# Editing a minibinder against a CMP/dCMP-type deaminase domain-containing protein

The target was a CMP/dCMP-type deaminase domain-containing protein.

Target sequence: MNILKQGKWDVRFLKLAHEVASWSKDPSTKVGCVLVKGKKVISVGYNGLPMGIEDSLERLTDRELKYEMTVHAEVNAVTTAALHGVSTSGCTAYVTFHPCSRCAAVLINAGVSTVVVSAHDINCDRWLDSFRLAASLLNEAGIGHEIVDPNVK

Starting binder sequence: MARELSEEEEREVEEYARKFDEKLRERDLSEKNREEFKEAFRQVVRKAANYDDDDRLRRSLTADEIMLLIILTSEELQEIFYEALRRLRRRR

All structures described here, and all gains, losses and ties, were computed rather than measured.

## Arg58→Asn + Arg89→Phe

The binder's Arg58, in helix 3, lay against target Ile3 and Gln6, hydrogen bonding to Gln6 and the Ile3 backbone. Arg89, in helix 5, rested on target Met1.

This mutant scored below the starting design, which remained the parent. Asn58 touched only target Lys5, and Phe89 found no lasting partner. Asparagine may have been too short to reproduce arginine's hydrogen bonds, although either edit could have caused the decline.

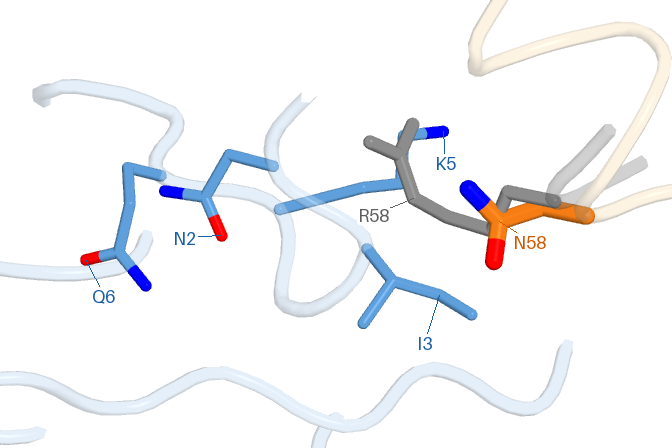
Arg58→Asn near target Ile3, Lys5 and Gln6, with the old side chain gray, the new one orange and target residues blue. Here and below, any dashes link polar atoms that lie close in one sampled model; the text goes by what most predictions agree on, which may be fewer bonds.

## Asn33→Met + Leu69→Ala

In binder helix 2, Asn33 hydrogen bonded to target Asp125 and Arg132 and touched Leu128. Leu69, in helix 4, nestled against target Ile3, Leu4 and Ile147.

The calculation strongly disfavored the pair, and it was dropped. Met33 touched target Asp125 and Leu128 without hydrogen bonding, while Ala69 no longer reached target Leu4. Lost polar bonds and thinner hydrophobic packing probably both mattered.

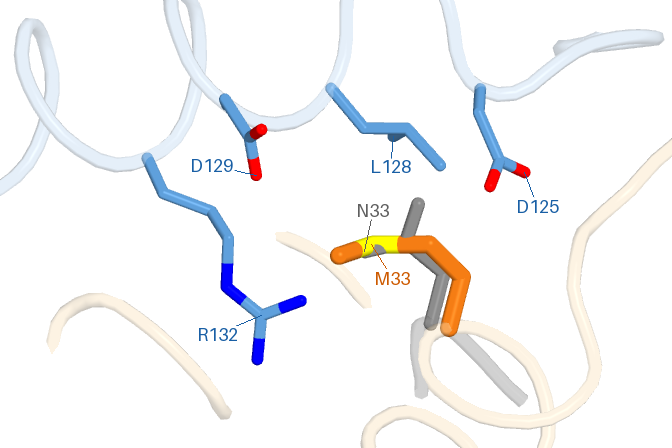
Asn33→Met beside target Asp125, Leu128 and Arg132.

## Leu61→Met + Phe81→Met

Both binder positions faced target Ile3: Leu61 grazed it from a loop, and Phe81 pressed against it from helix 5.

Predicted affinity hardly changed, so the parent stayed. Met61 settled against Ile3 while Met81 lost steady contact, suggesting that one hydrophobic contact had replaced another.

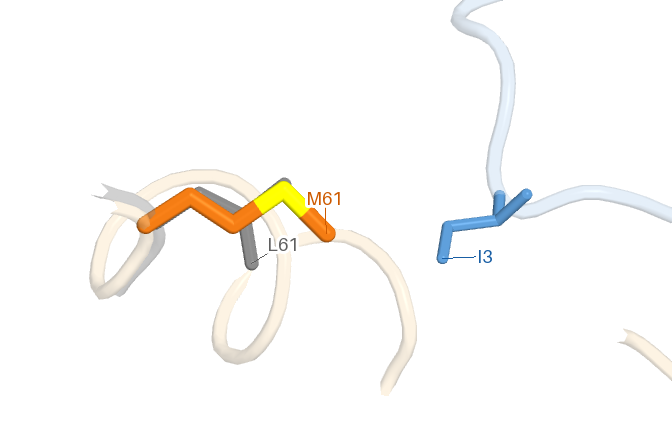
Leu61→Met beside target Ile3.

## Leu29→Phe + Met67→Ile

The binder's loop residue Leu29 touched target Cys124. Met67, in helix 4, lay against target His98, Phe131 and Ala135.

The mutant scored about level with the parent and was not kept. Phe29 spread across target Ile122, Asn123, Cys124 and Leu128, and Ile67 added target Arg132 to methionine's partners. Broader contact alone did not ensure a better prediction.

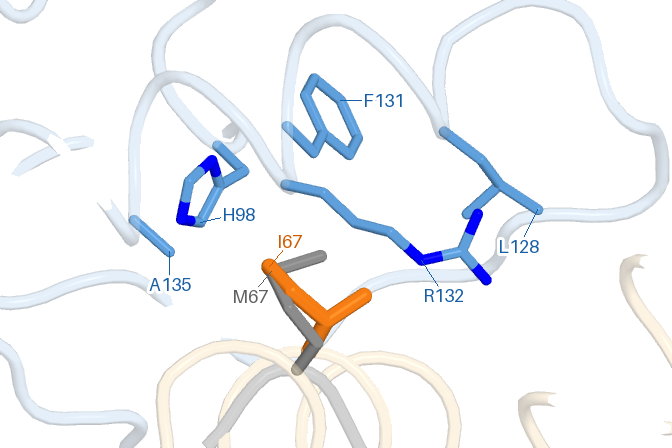
Met67→Ile among target His98, Phe131, Arg132 and Ala135.

## Leu69→Tyr + Ile71→Lys

From binder helix 4, Leu69 contacted target Ile3, Leu4 and Ile147, while Ile71 contacted target Ile122.

These edits were expected to reduce affinity sharply and were discarded. Tyr69 kept leucine's partners. Lys71 formed a salt bridge with target Asp121 and a hydrogen bond to the Ile122 backbone, but binder Ile70 lost its backbone bond to target His120. The new polar contacts apparently could not make up for a disturbed fit of the helix.

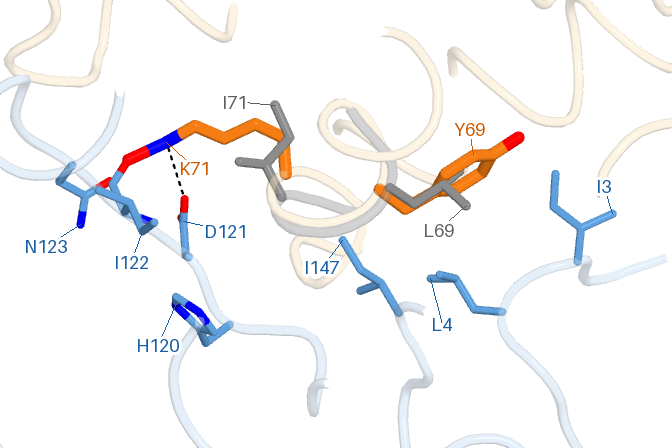
Leu69→Tyr + Ile71→Lys near target Ile3, Leu4, Asp121, Ile122 and Ile147.

## Asn33→Phe + Gln78→Gly

Binder Asn33 made hydrogen bonds to target Asp125 and Arg132. Gln78, in helix 5, only brushed target Leu4 and Asp149.

The mutant scored below the parent and was set aside. Phe33 lay across target Asp125, Leu128, Asp129 and Arg132, and Gly78 had no stable contact. Like methionine, phenylalanine probably served this charged patch poorly because it could not replace the hydrogen bonds. Glycine may also have loosened its helix.

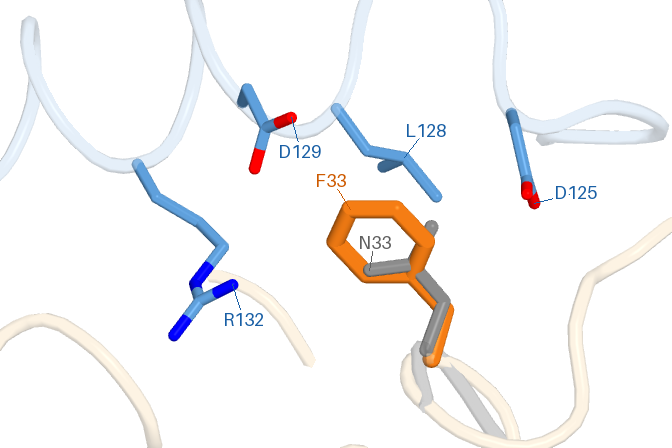
Asn33→Phe beside target Asp125, Leu128, Asp129 and Arg132.

## Leu29→Asn + Met67→Trp

In the parent, Leu29 rested on target Cys124, and Met67 fitted against target His98, Phe131 and Ala135.

Predicted affinity fell steeply, leaving the parent in place. Asn29 made only glancing contact, and Trp67 lay on target Leu128, Phe131 and Arg132. Binder Arg27 and Asp28 lost their hydrogen bonds to the target backbone. A polar residue at 29, a bulky ring at 67, or both may have unseated that binder loop.

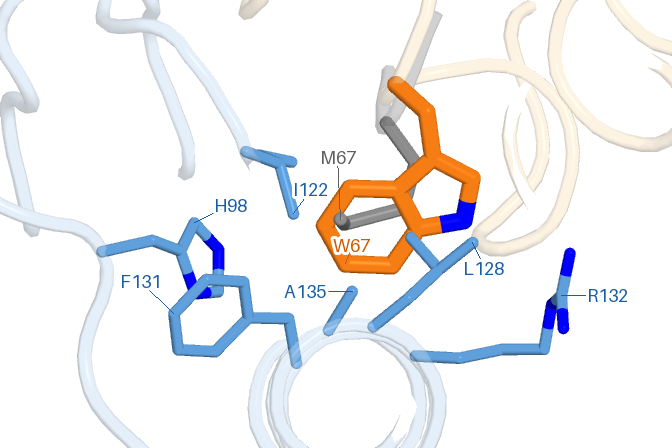
Met67→Trp among target His98, Leu128, Phe131 and Arg132.

## Phe37→Tyr + Leu72→Tyr

Phe37, in binder helix 2, leaned on target Leu128. The binder's loop residue Leu72 scarcely reached target Leu4.

This mutant scored far below the parent and was dropped. Tyr37 still touched Leu128 and Tyr72 now pressed on Leu4, but binder Arg58 lost its hydrogen bond to target Ile3, and binder Tyr82 its packing there. Tyr72 may have displaced the target's N-terminal segment, or the Tyr37 hydroxyl may have been costly to bury.

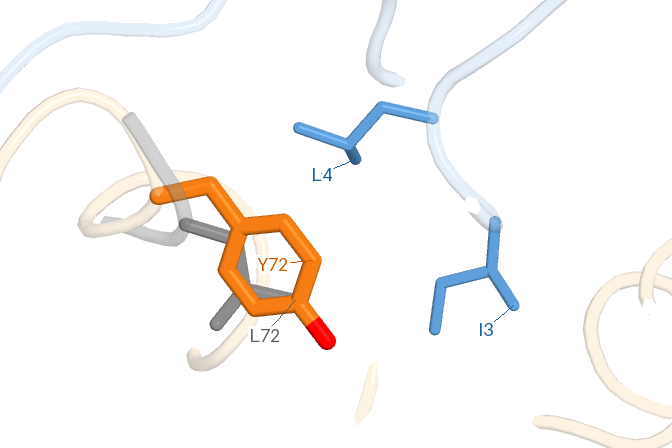
Leu72→Tyr beside target Ile3 and Leu4.

## Leu61→His + Leu85→Phe

Binder Leu61 lightly touched target Ile3, and Leu85, in helix 5, sat against target Met1.

The calculation disfavored the pair, and neither edit was kept. His61 had no steady partner, Phe85 only skimmed Met1, and binder Asp54 lost its bond to the target Asn2 backbone. A looser hold on the target's N-terminus was a plausible cause.

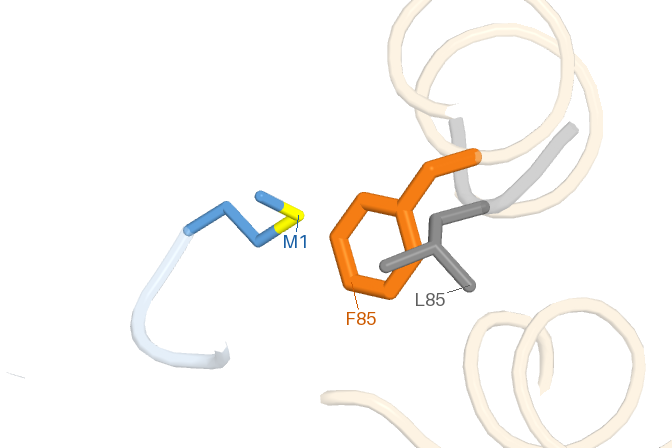
Leu85→Phe beside target Met1.

## Leu72→Ala + Tyr82→Phe

Binder Leu72 grazed target Leu4. Tyr82, in helix 5, lay along target Met1 to Ile3, hydrogen bonding to Asn2 and the Ile3 backbone.

The edits were expected to reduce affinity, so the parent stayed. Ala72 made no lasting contact, and Phe82 touched target Asn2 and Leu4 without hydrogen bonds. Loss of the tyrosine hydroxyl was a likely contributor, though it was not tested alone.

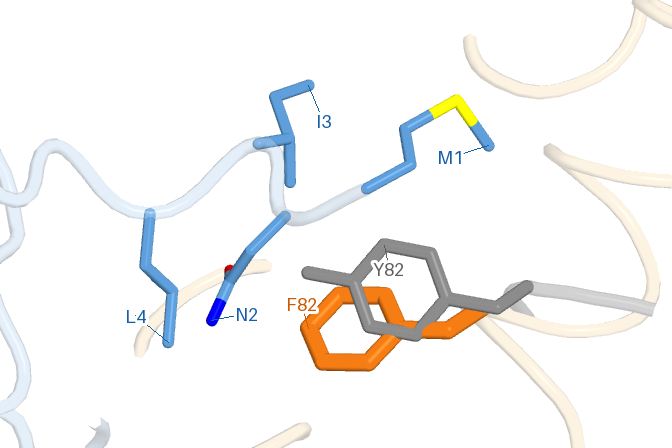
Tyr82→Phe beside target Met1, Asn2, Ile3 and Leu4.

## Ala63→Pro + Ile70→Leu

Near the start of binder helix 4, Ala63 touched target Ala135. Further along, Ile70 sat among target His98, His120, Ile122 and Ile147, sharing a backbone hydrogen bond with His120.

The mutant scored above the parent and replaced it. Pro63 reached target Ser136 and Asn139 as well as Ala135. Leu70 kept the backbone bond and its packing against His98, Ile122 and Ile147. Proline is often tolerated in a helix's first turn, and leucine suits helices better than isoleucine, so either edit could have helped.

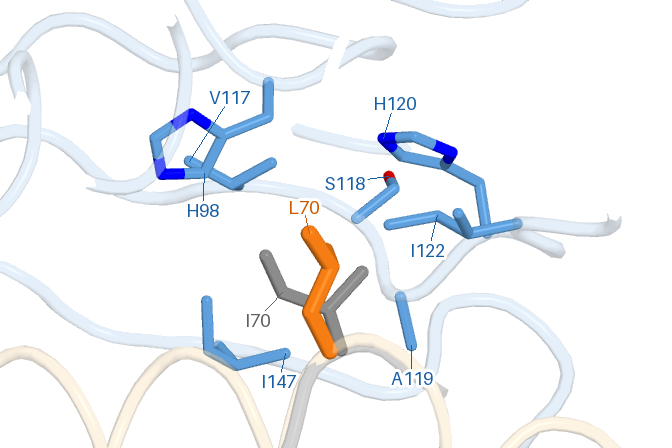
Ile70→Leu among target His98, His120, Ile122 and Ile147.

## Leu69→Tyr + Ile71→Asp

In the new parent, Leu69 contacted target Ile3 and Ile147, and Ile71 contacted target Ile122.

The pair was heavily disfavored and discarded. The mutant could not be placed reliably on the target, so its contacts were unknown. Both mutants combining Tyr69 with a charge at 71 had fared badly, suggesting that this surface preferred aliphatic side chains, without showing which position mattered more.

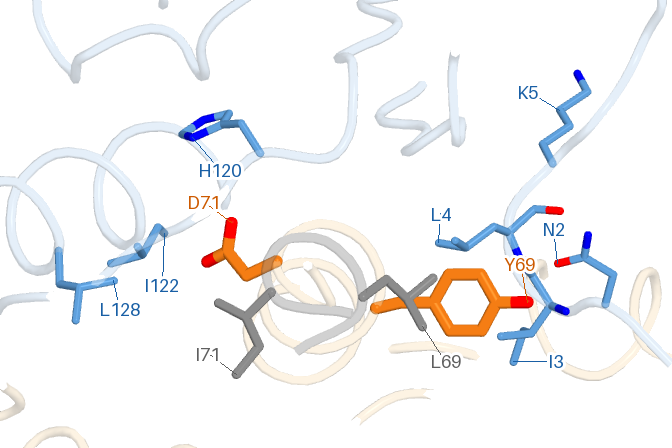
Leu69→Tyr + Ile71→Asp, superimposed on the parent's pose, near target Ile3, Leu4, His120 and Ile122.

## Leu29→Phe + Thr73→Gly

Binder Leu29 touched target Cys124. Thr73, in the loop after helix 4, rested on target Ala119 and His120.

This pair was expected to enhance affinity, and the mutant became the parent. Phe29 again covered target Ile122, Asn123, Cys124 and Leu128. Gly73 formed a backbone hydrogen bond with His120, and binder Gln78 engaged target Leu4 and Asp149. Glycine may have let the loop approach more closely. Phe29 had earlier been part of a neutral pair, which hinted at a role for Gly73, but neither edit was isolated.

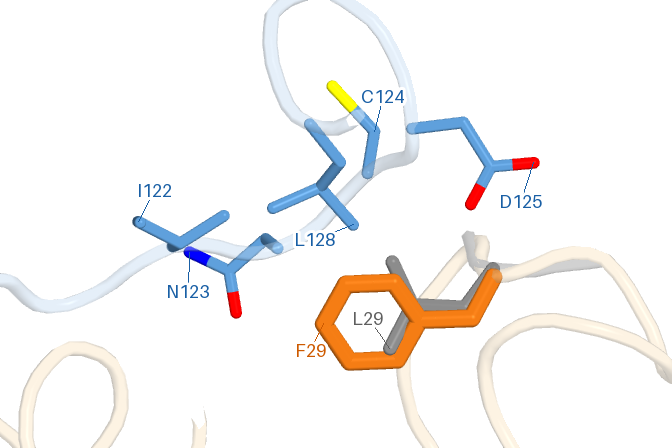
Leu29→Phe beside target Ile122, Asn123, Cys124 and Leu128.

## Leu24→Met + Ile66→Lys

Leu24, in binder helix 1, had no regular contact with the target. Ile66, in helix 4, lay on the target strand carrying His145 and Ile147.

The calculation found little difference, and the parent was retained. Met24 stayed out of the interface. Lys66 lost Ile147 but still touched His145 and hydrogen bonded to its backbone, possibly an even trade.

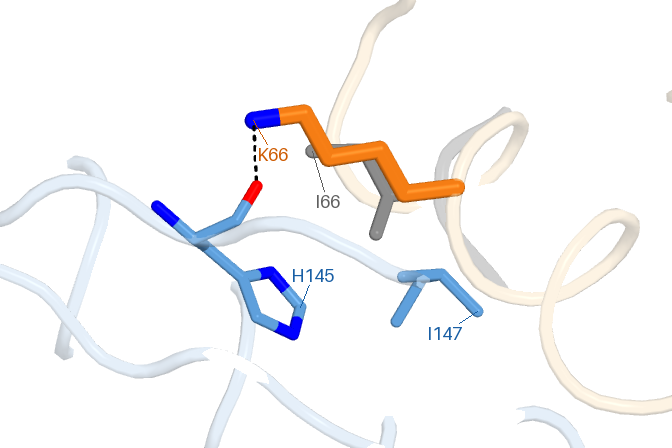
Ile66→Lys beside target His145 and Ile147.

## Met67→Ile + Gln78→Arg

Binder Met67 now contacted target Phe131, Arg132 and Ala135. Binder Gln78 touched target Leu4 and hydrogen bonded to Asp149.

The mutant roughly tied with the parent and was not adopted. Ile67 added contact with target His98, while Arg78 formed a salt bridge with Asp149 but left Leu4. Binder Gly73 also lost its bond to target His120, so gains and losses may have cancelled.

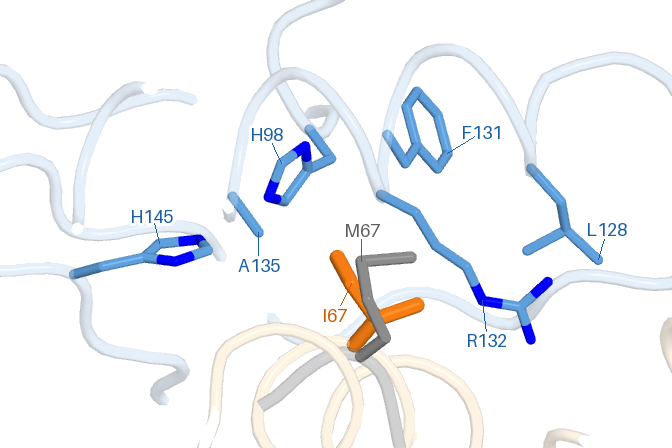
Met67→Ile near target His98, Phe131, Arg132 and Ala135.

## Ile71→Leu + Gln78→Arg

The parent's Ile71 pressed against target Ile122, and its Gln78 spanned target Leu4 and Asp149.

This combination scored below the parent and was dropped. Leu71 still touched Ile122 and Arg78 again paired with Asp149, but binder Arg27 and Asp28 lost hydrogen bonds to target Asn123. Since Arg78 had just appeared in a neutral pair, the altered branching at 71 was the likelier, though unproven, cause.

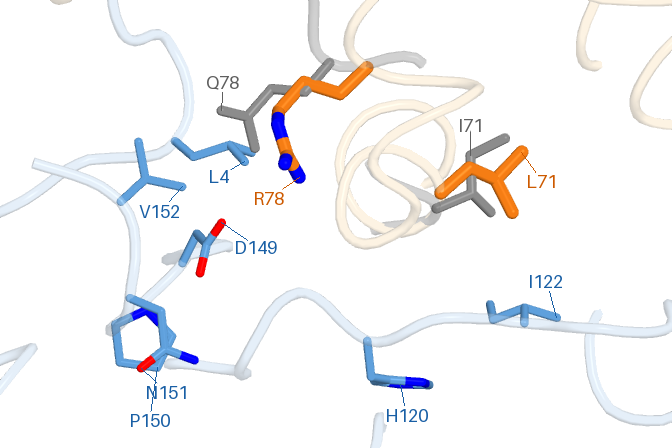
Ile71→Leu + Gln78→Arg near target Leu4, Ile122 and Asp149.

## Ile66→Lys + Leu85→Met

Binder Ile66 contacted target His145 and Ile147, while binder Leu85 contacted target Met1 and Ile3.

The edits were expected to reduce affinity and were not carried forward. Lys66 behaved as it had in the earlier neutral mutant, and Met85 kept leucine's partners. That comparison cast suspicion on the more flexible Met85, or on the combination, but the direct contacts did not explain the decline.

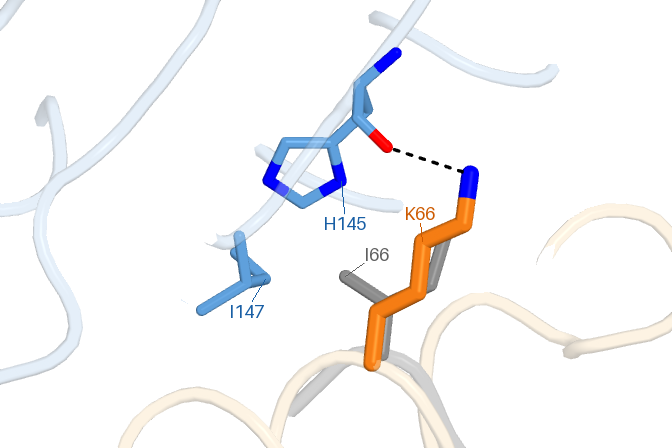
Ile66→Lys next to target His145 and Ile147.

## Ser30→Gln + Leu61→Phe

The binder's loop residue Ser30 hydrogen bonded to target Asp125 through both backbone and side chain. Binder Leu61 just brushed target Ile3.

The calculation disfavored the mutant, and the parent stood. Phe61 packed against Ile3, but Gln30 kept only the backbone bond, and binder Arg27 and Asp28 lost their bonds to target Asn123. Serine's short hydroxyl-bearing side chain may have helped position this loop, although Phe61 could also have contributed to the decline.

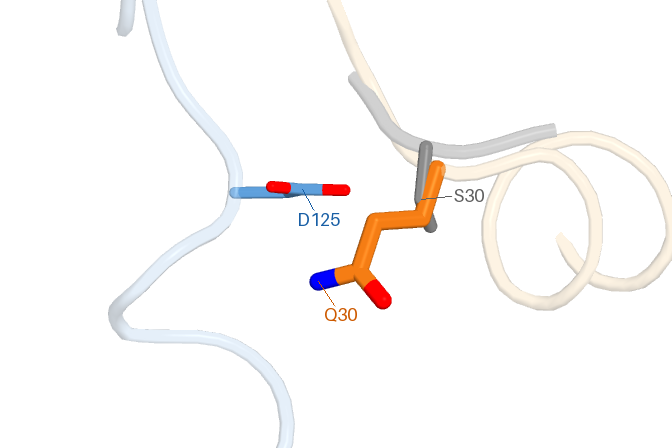
Ser30→Gln beside target Asp125.

## Leu29→Phe + Ala63→Pro + Ile70→Leu + Thr73→Gly

The best design carried these four edits. It scored far above the starting binder, and its interface was predicted with confidence.

Final binder sequence: MARELSEEEEREVEEYARKFDEKLRERDFSEKNREEFKEAFRQVVRKAANYDDDDRLRRSLTPDEIMLLLILGSEELQEIFYEALRRLRRRR

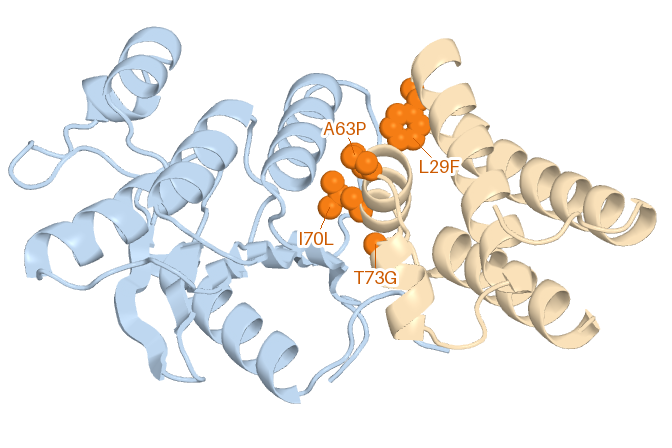
The final complex, with the target pale blue, the binder pale orange and side chains that differ from the start as orange spheres.

## What the predictions favored against this target

Binder helix 4 formed the hydrophobic center of the modelled interface. The predictions favored aliphatic side chains there: Leu69 against target Ile3, Leu4 and Ile147, Leu70 against target His98, Ile122 and Ile147, and Ile71 against target Ile122. Methionine or isoleucine appeared acceptable at binder position 67. The gains came in pairs, Pro63 near the helix start with Leu70, and an aromatic Phe29 with a Gly73 whose backbone bonded to target His120.

Around that center, the favored designs kept specific hydrogen bonds. Binder Arg27, Asp28, Ser30 and Asn33 held the target loop from Asp121 to Asp125, with short polar side chains at 30 and 33. Binder Asp54, Arg58 and Tyr82 bonded to the target's N-terminal backbone, while binder Leu85 covered target Met1 and Ile3.

The calculation disfavored mutants that removed the side-chain hydrogen bonds at binder positions 30, 33, 58 or 82. The steepest predicted losses involved alanine or tyrosine at 69, a charge at 71, Asn29 with Trp67, or tyrosines at 37 and 72, always as paired edits. Overall, the predictions favored closely fitting hydrophobic side chains that left the surrounding hydrogen bonds largely intact.